# Meeting a β-strand on the antitoxin HicB

How does a small protein take hold of an exposed β-strand? Backbone hydrogen bonds can align the two chains, but the side chains must then suit a surface where aromatic and aliphatic groups lie beside acidic ones. That is the problem posed by this site on the antitoxin HicB from Anaerobiospirillum thomasii.

Target sequence (possibly a single domain): MGLLKHTNKNMDISDYLTYPAIIKENDGVFLVEIKNDGSCSKCFDTFYTEGVSLENAIAMAQDCILTMVDGLIKEREMVPGGKVDLQNKTHLITLKYHQAIKIMLRNLMIQERYRPVDICKKLNISSQKLNQILDLYKSTNIDDLAMCFDCINKPLKIGC

Starting 80-residue minibinder: MKYKFESKNGKIYVRDESLRAIASELSDDFEDVTFSLDNDYLIIKDPEGTQSVFVLSKDSLSNPKRLIKVIKLVLKEILK

Computed backbone of the complex, before any changes:
Amino acid sequence: MGLLKHTNKNMDISDYLTYPAIIKENDGVFLVEIKNDGSCSKCFDTFYTEGVSLENAIAMAQDCILTMVDGLIKEREMVPGGKVDLQNKTHLITLKYHQAIKIMLRNLMIQERYRPVDICKKLNISSQKLNQILDLYKSTNIDDLAMCFDCINKPLKIGC
Amino acid sequence: MKYKFESKNGKIYVRDESLRAIASELSDDFEDVTFSLDNDYLIIKDPEGTQSVFVLSKDSLSNPKRLIKVIKLVLKEILK
């Protein structure tokens, strides 16, 4: 009961599509504060950046989130999802759908104890092909992602 | 960019003359802080040893007056 409940219920793509950020403007500096849920490295409790405009600050925030994600993936740590912040006025920094799906897949691989080499063996694909499928900076064929989810016994389910 | 700001007894030092004013201005306000600028990363270590990472825009990296303003605002936000 408890193990199955924890395994089956902790991830939804919506958690990785948006990250709240506090953006404050002072004298032409748009200072960005991005908080995570505190479940990962303490060195990255809050991630900061700045821009010359609101639009630039949002773009900088998107890049910072991806940089944080890359760092956590390299350390084999779970990537925290975005949190709704009801106490503060926040901007919602959105990621692309393929990025959110890849983050979720990486988290599931850690949770289910699948290494990239295990996926490569089970799907009979090269590590180069798997790296292409999981690349946060390049669009990926959804069928390739679905195969990876199937490989770890967490079939991708799509609703509307 | 390879600017290094080093703190010693509450005084901040930097070799680059364009950033010396910010080091002098911040020395008495921010005891036991160290920070460095490594490419577009401003890395700050507070007195408790916690590291904070700021990613600077290209506009800040190419404009010393803006860079000084941003560093002041960042330090104020981190160390308040």

Every structure and binding outcome here is predicted by computation, not measured.

The binder's fifth strand pairs with the target strand around Y48, while its third helix lies across target V29 and L31. Each mutant is built on the working design, the best so far, and compared with it. Only an improvement is carried forward. Residues belong to the binder unless marked as the target's.

## The third helix

Before L73A/E77W goes on an order sheet, should we expect it to hurt binding?

Result: No, it is predicted to be essentially neutral. Shortening L73 gives up target N26 and V29 for target L31. W77 removes a negative charge near target E33 and spreads over target I22, L31, V32 and E33. Gains and losses may cancel, and the starting sequence remains the working design.

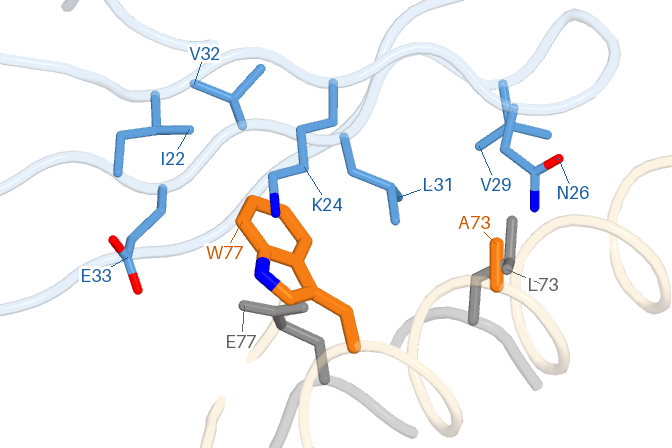
L73A/E77W near target N26, V29, L31 and E33, with old side chains gray, new ones orange and target residues blue. Throughout, dashed lines are the polar contacts of just the one model drawn; the description keeps to bonds found in a majority of the models.

Would R66L make the binder better?

Result: Probably not; predicted binding is worse. R66 forms a salt bridge with target E50, hydrogen-bonds to the backbone of target G28 and G51, and rests on target V52. Leucine only grazes target V29 and V52, and the lost polar bonds are the likely cost.

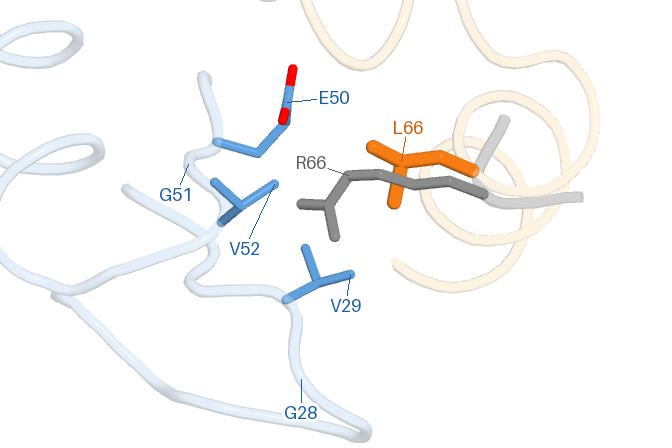
R66L beside target G28, V29, E50, G51 and V52.

Does T50Q/R66T weaken the interaction?

Result: Yes, the modelled interaction is far weaker. Q50, in the fifth strand, merely brushes target D45, where threonine had no steady partner. T66 makes no lasting contact. Losing arginine's network is the natural suspect, though the two replacements are not separated.

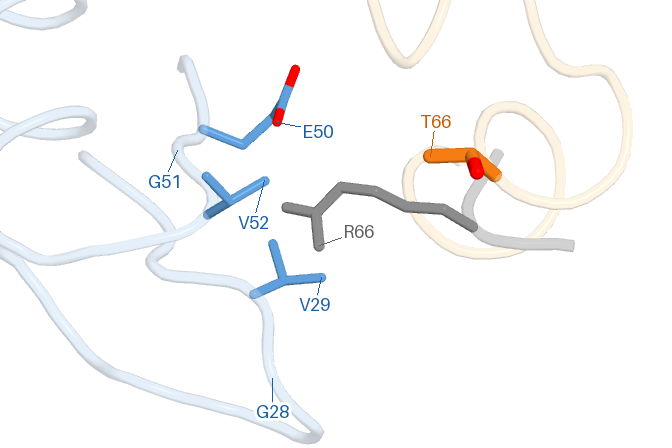
R66T with target G28, E50, G51 and V52.

Would R66D/K69W hurt the binder's grip?

Result: Yes, the predicted grip is much weaker, and the binder cannot be placed with confidence. The pair removes both R66's salt bridge to target E50 and K69's to target D27. An aspartate facing this acidic patch could add repulsion.

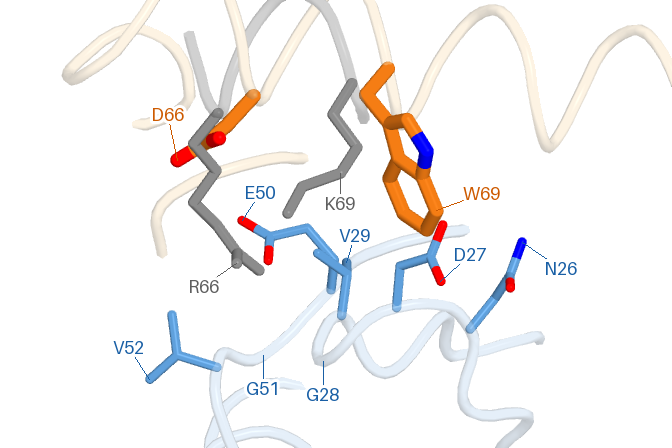
R66D/K69W with target D27, V29 and E50.

## The pairing strand and its neighbours

Is V53P an upgrade?

Result: No, more of a predicted sidegrade. Proline often disrupts strands, yet here it keeps valine's contacts with target F44 and F47. A backbone hydrogen bond to target Y48 also survives, presumably through the carbonyl, since proline has no amide hydrogen.

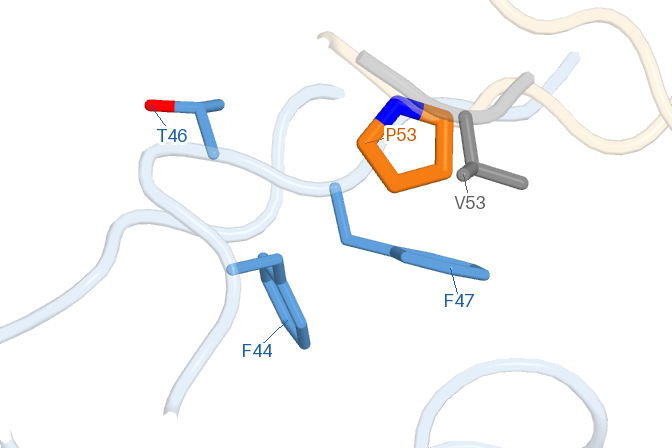
V53P beside target F44, T46 and F47.

Should we expect S57Y to cost us binding?

Result: Yes, predicted binding suffers. S57, in the loop after the strand, hydrogen-bonds to target E50 through both backbone and side chain. Tyrosine leaves those bonds to lie against target M60 and D63, and V55 loses its bond to target T49. The new packing seems a poor exchange.

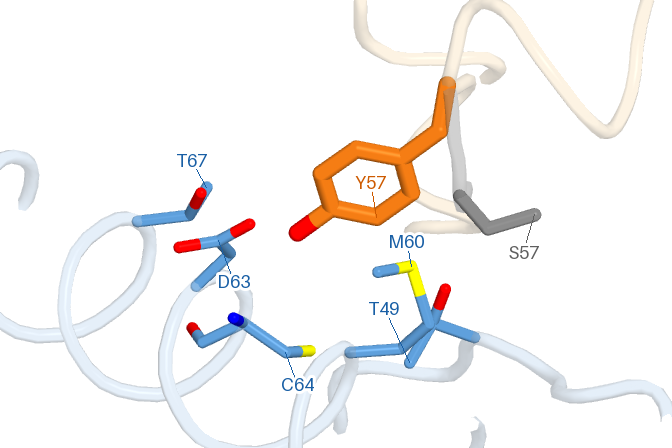
S57Y near target T49, M60 and D63, with the old binder laid onto the new pose.

Would V53M/V70Y improve the binder?

Result: Probably not; it looks far worse in the prediction. M53 still meets target F44 and F47 and adds a backbone bond to target T46. Y70, in the third helix, still meets target V29 and E50. But the binder shifts, and F54, V55 and S57 each lose a contact. Extra bulk may be responsible, though we cannot say at which position.

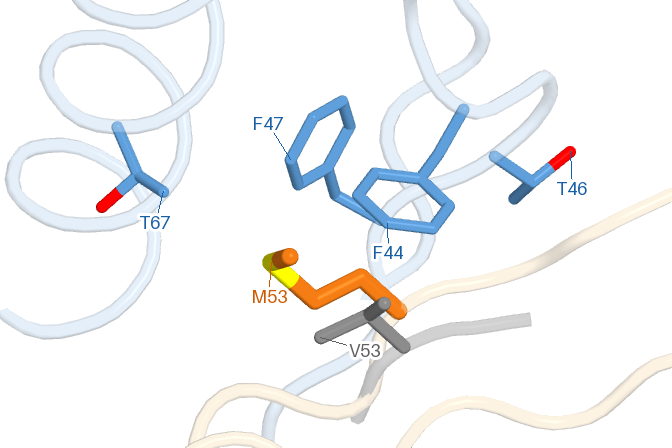
V53M among target F44, T46, F47 and T67.

Does S57A/R66M loosen the complex?

Result: Yes, the computed weakening is large. Alanine only skims target E50 and M60, and methionine settles on target V29 without arginine's polar bonds. The strand gains backbone bonds to target D45 and T46, but these apparently cannot make up for removing two partners of target E50.

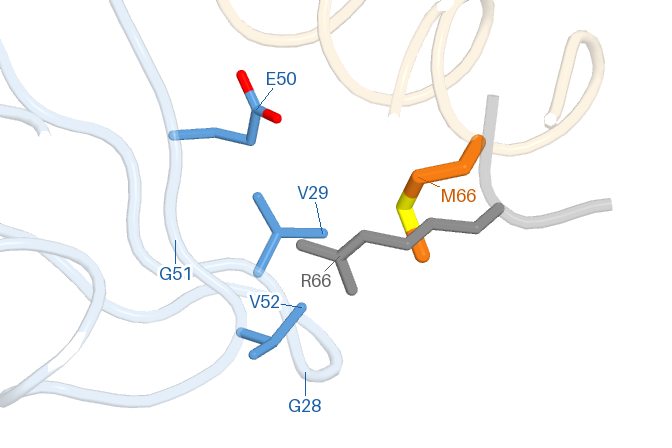
R66M beside target V29, E50 and V52.

Would V55A hurt the binder's hold?

Result: No, predicted binding holds steady. Alanine gives up valine's packing against target F47 and C64, but its backbone still bonds to target Y48 and T49. This suggests that the main chain does the important work here.

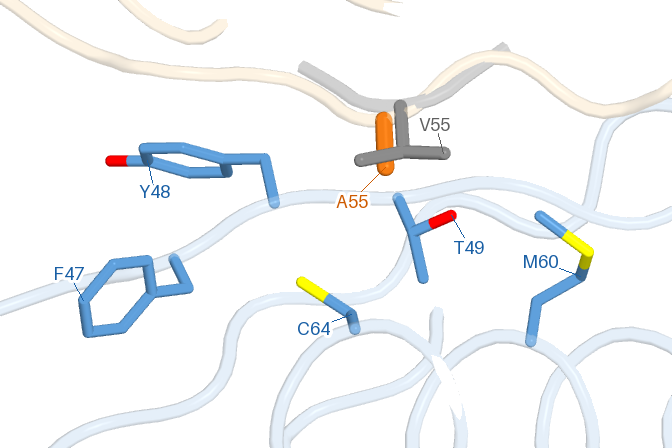
V55A with target F47, Y48, T49 and C64.

Is F54W a step up?

Result: No, it is computed to be a step sideways. Tryptophan keeps target L31 and Y48 and reaches target T49, while V55 gains a backbone bond to target E50. Meanwhile E77 leaves target L31 and I78 leaves target Y48, so the larger ring may simply redistribute contacts.

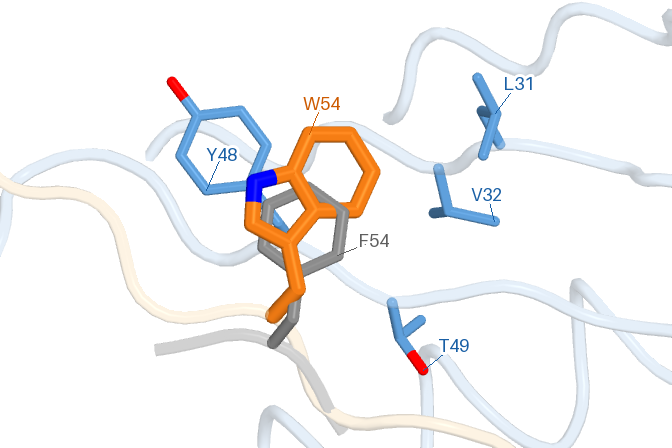
F54W beside target L31, Y48 and T49.

## Around target E50

Before we order R66S/K69L, should we expect it to hurt?

Result: Yes, predicted binding suffers badly, and no reliable bound arrangement emerges. As with R66D/K69W, the salt bridges to target E50 and D27 are both removed. No acid is introduced this time, so repulsion is not needed to explain such a drop. K69's own share remains unknown.

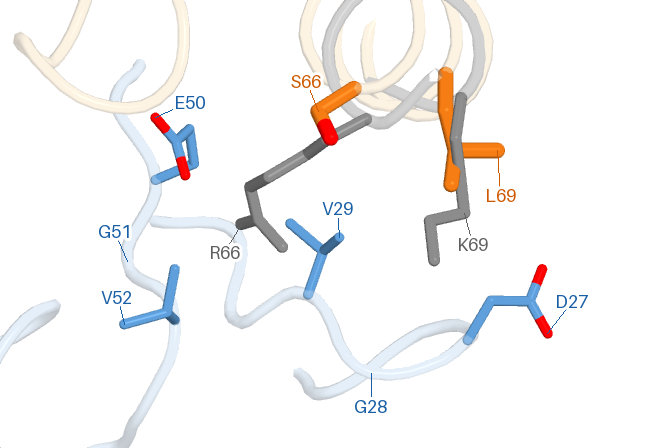
R66S/K69L with target D27, G28 and E50.

Would L56I/S60Q make a better binder?

Result: Probably not; the prediction is worse. Loop residue 56 loses its faint contact with target E50 and M60. Q60, in the second helix, keeps serine's hydrogen bond to target E50 and adds packing there, while S57 loses its backbone bond to that glutamate. These mixed changes do not clearly explain the decline.

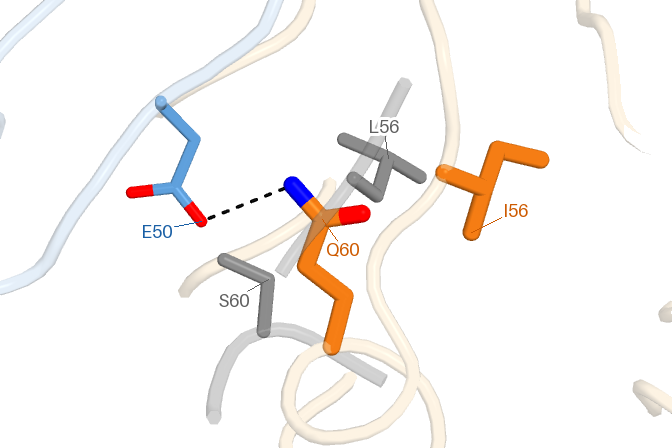
L56I/S60Q around target E50.

Does S60R weaken the interaction?

Result: No, the modelled interaction is essentially unaffected. Arginine turns serine's hydrogen bond into a salt bridge with target E50 and also bonds to target N56. S57 again loses its backbone bond to that glutamate, which may offset the gain. An added salt bridge is no guarantee of improvement.

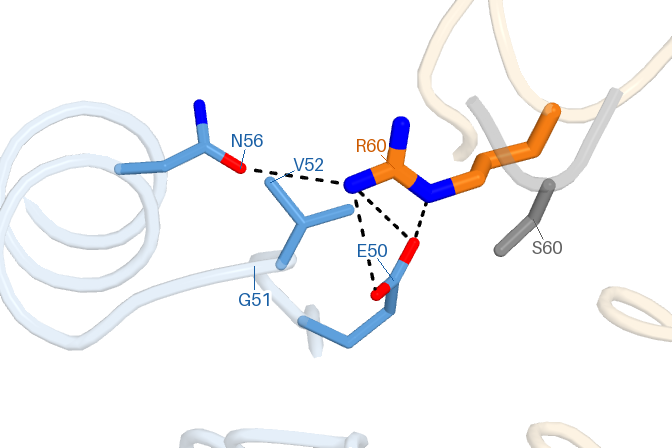
S60R near target E50 and N56.

Would V55M/R66H hurt the grip?

Result: Yes, it is expected to weaken binding. M55 keeps its backbone bonds and extends to target M60, D63 and T67 as well as C64. H66 retains only the contact with target V52. The wider packing does not rescue the pair, and either replacement could contribute to the loss.

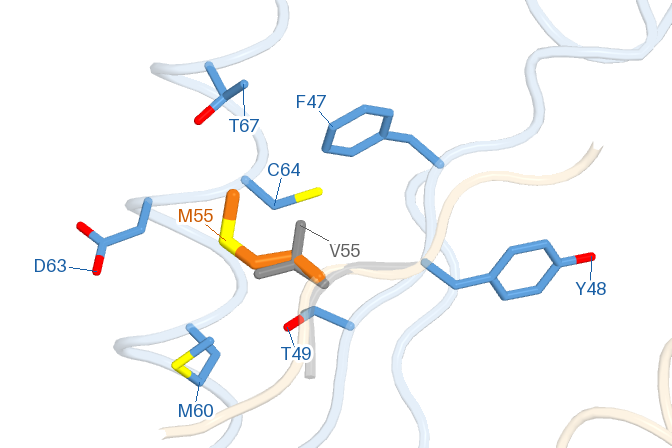
V55M beside target M60, D63, C64 and T67.

Is S60K/E77W an upgrade?

Result: No, a predicted downgrade. W77 covers a broad patch that includes target I22, K24, L31 and Y48, but K60 only grazes target E50, losing serine's hydrogen bond. Since E77W also appeared in a neutral mutant, suspicion leans toward the lysine, though neither is tested alone.

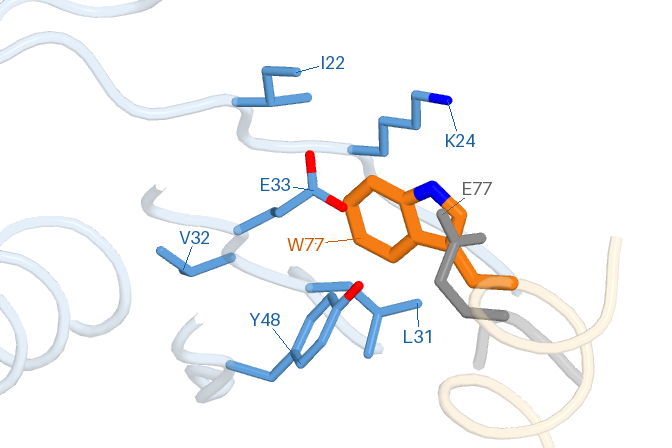
E77W against target I22, K24, L31, E33 and Y48.

## Strand and helix side by side

If we order F54L/R66Y, should we expect binding to suffer?

Result: No, it is actually predicted to help, and this mutant becomes the working design. L54 keeps target Y48 but releases target L31. Y66 lays its ring against target V29, E50 and V52 and hydrogen-bonds to that glutamate. Elsewhere, Y41 reaches target T67, I43 meets target F44, and V53 pairs with target T46, although these contacts also appear in poorer mutants.

Position 66 therefore need not be positive. Tyrosine is the only replacement there seen to keep a bond to target E50, which plausibly sets it apart, but the credit cannot be divided between it and F54L.

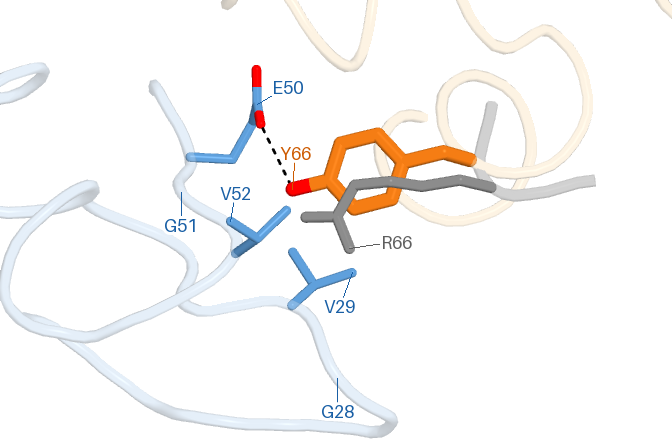
R66Y among target V29, E50, G51 and V52.

Would adding Q51K make the binder better?

Result: Probably, yes; predicted binding improves, and Q51K joins the working design. Near the start of the fifth strand, lysine keeps glutamine's contact with target F44, while its backbone now hydrogen-bonds to target D45. T50 also settles against that aspartate. No salt bridge appears, so the benefit may come from longer strand pairing, perhaps helped by a positive charge nearby.

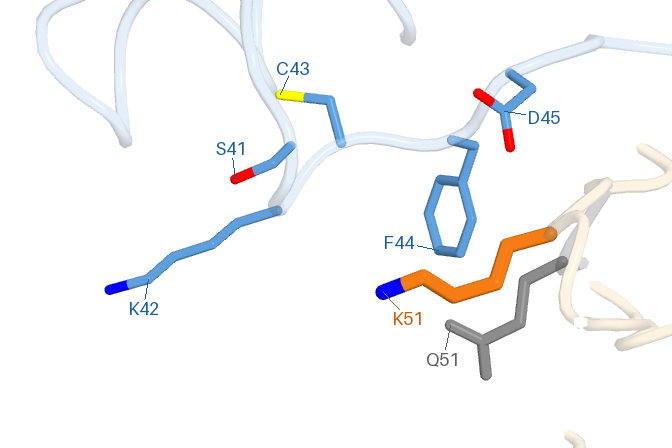
Q51K beside target F44 and D45.

Does V55Y weaken the interaction?

Result: Yes, the predicted interaction weakens, so valine stays. Tyrosine preserves the backbone bonds to target Y48 and T49 and spreads across target M60, D63, C64 and T67, but I43 loses target F44. With alanine tolerated and methionine part of a weaker pair, this position seems to prefer a small side chain.

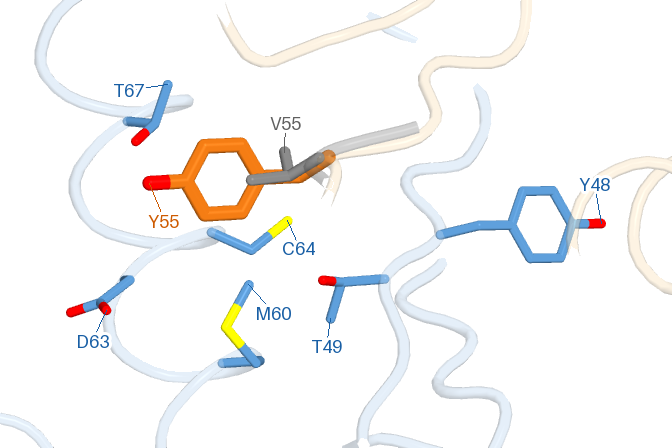
V55Y against target T49, M60, D63, C64 and T67.

## What this target asks of a binder

The best design overall is F54L/R66Y/Q51K, predicted to bind far better than the start, with a confidently modelled interface.

Final sequence: MKYKFESKNGKIYVRDESLRAIASELSDDFEDVTFSLDNDYLIIKDPEGTKSVLVLSKDSLSNPKYLIKVIKLVLKEILK

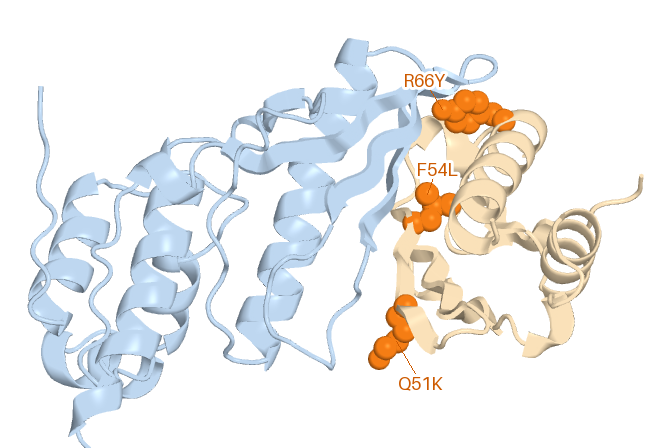
The final complex, with the target pale blue, the binder pale orange and the side chains that differ from the start as orange spheres.

The predictions favor a strand whose backbone, at positions 51, 53 and 55, pairs with target D45, T46, Y48 and T49. They favor lysine at 51, a compact nonpolar residue at 53 against target F44 and F47, a small one at 55, and a hydrophobic group at 54 on target Y48.

They also favor hydrogen-bond partners around target E50: serine at 57, serine or arginine at 60, and at 66 a side chain long enough to both pack and bond, with tyrosine alongside L54 faring best. The best design keeps K69 against target D27 and V70 against target V29, though neither is tested alone.

The predictions argue against short or purely nonpolar residues at 66, especially when K69 is also replaced, against tyrosine at 55 or 57, and against enlarging 53 and 70 together. On this surface, touching more of the target does not by itself bring better predicted binding.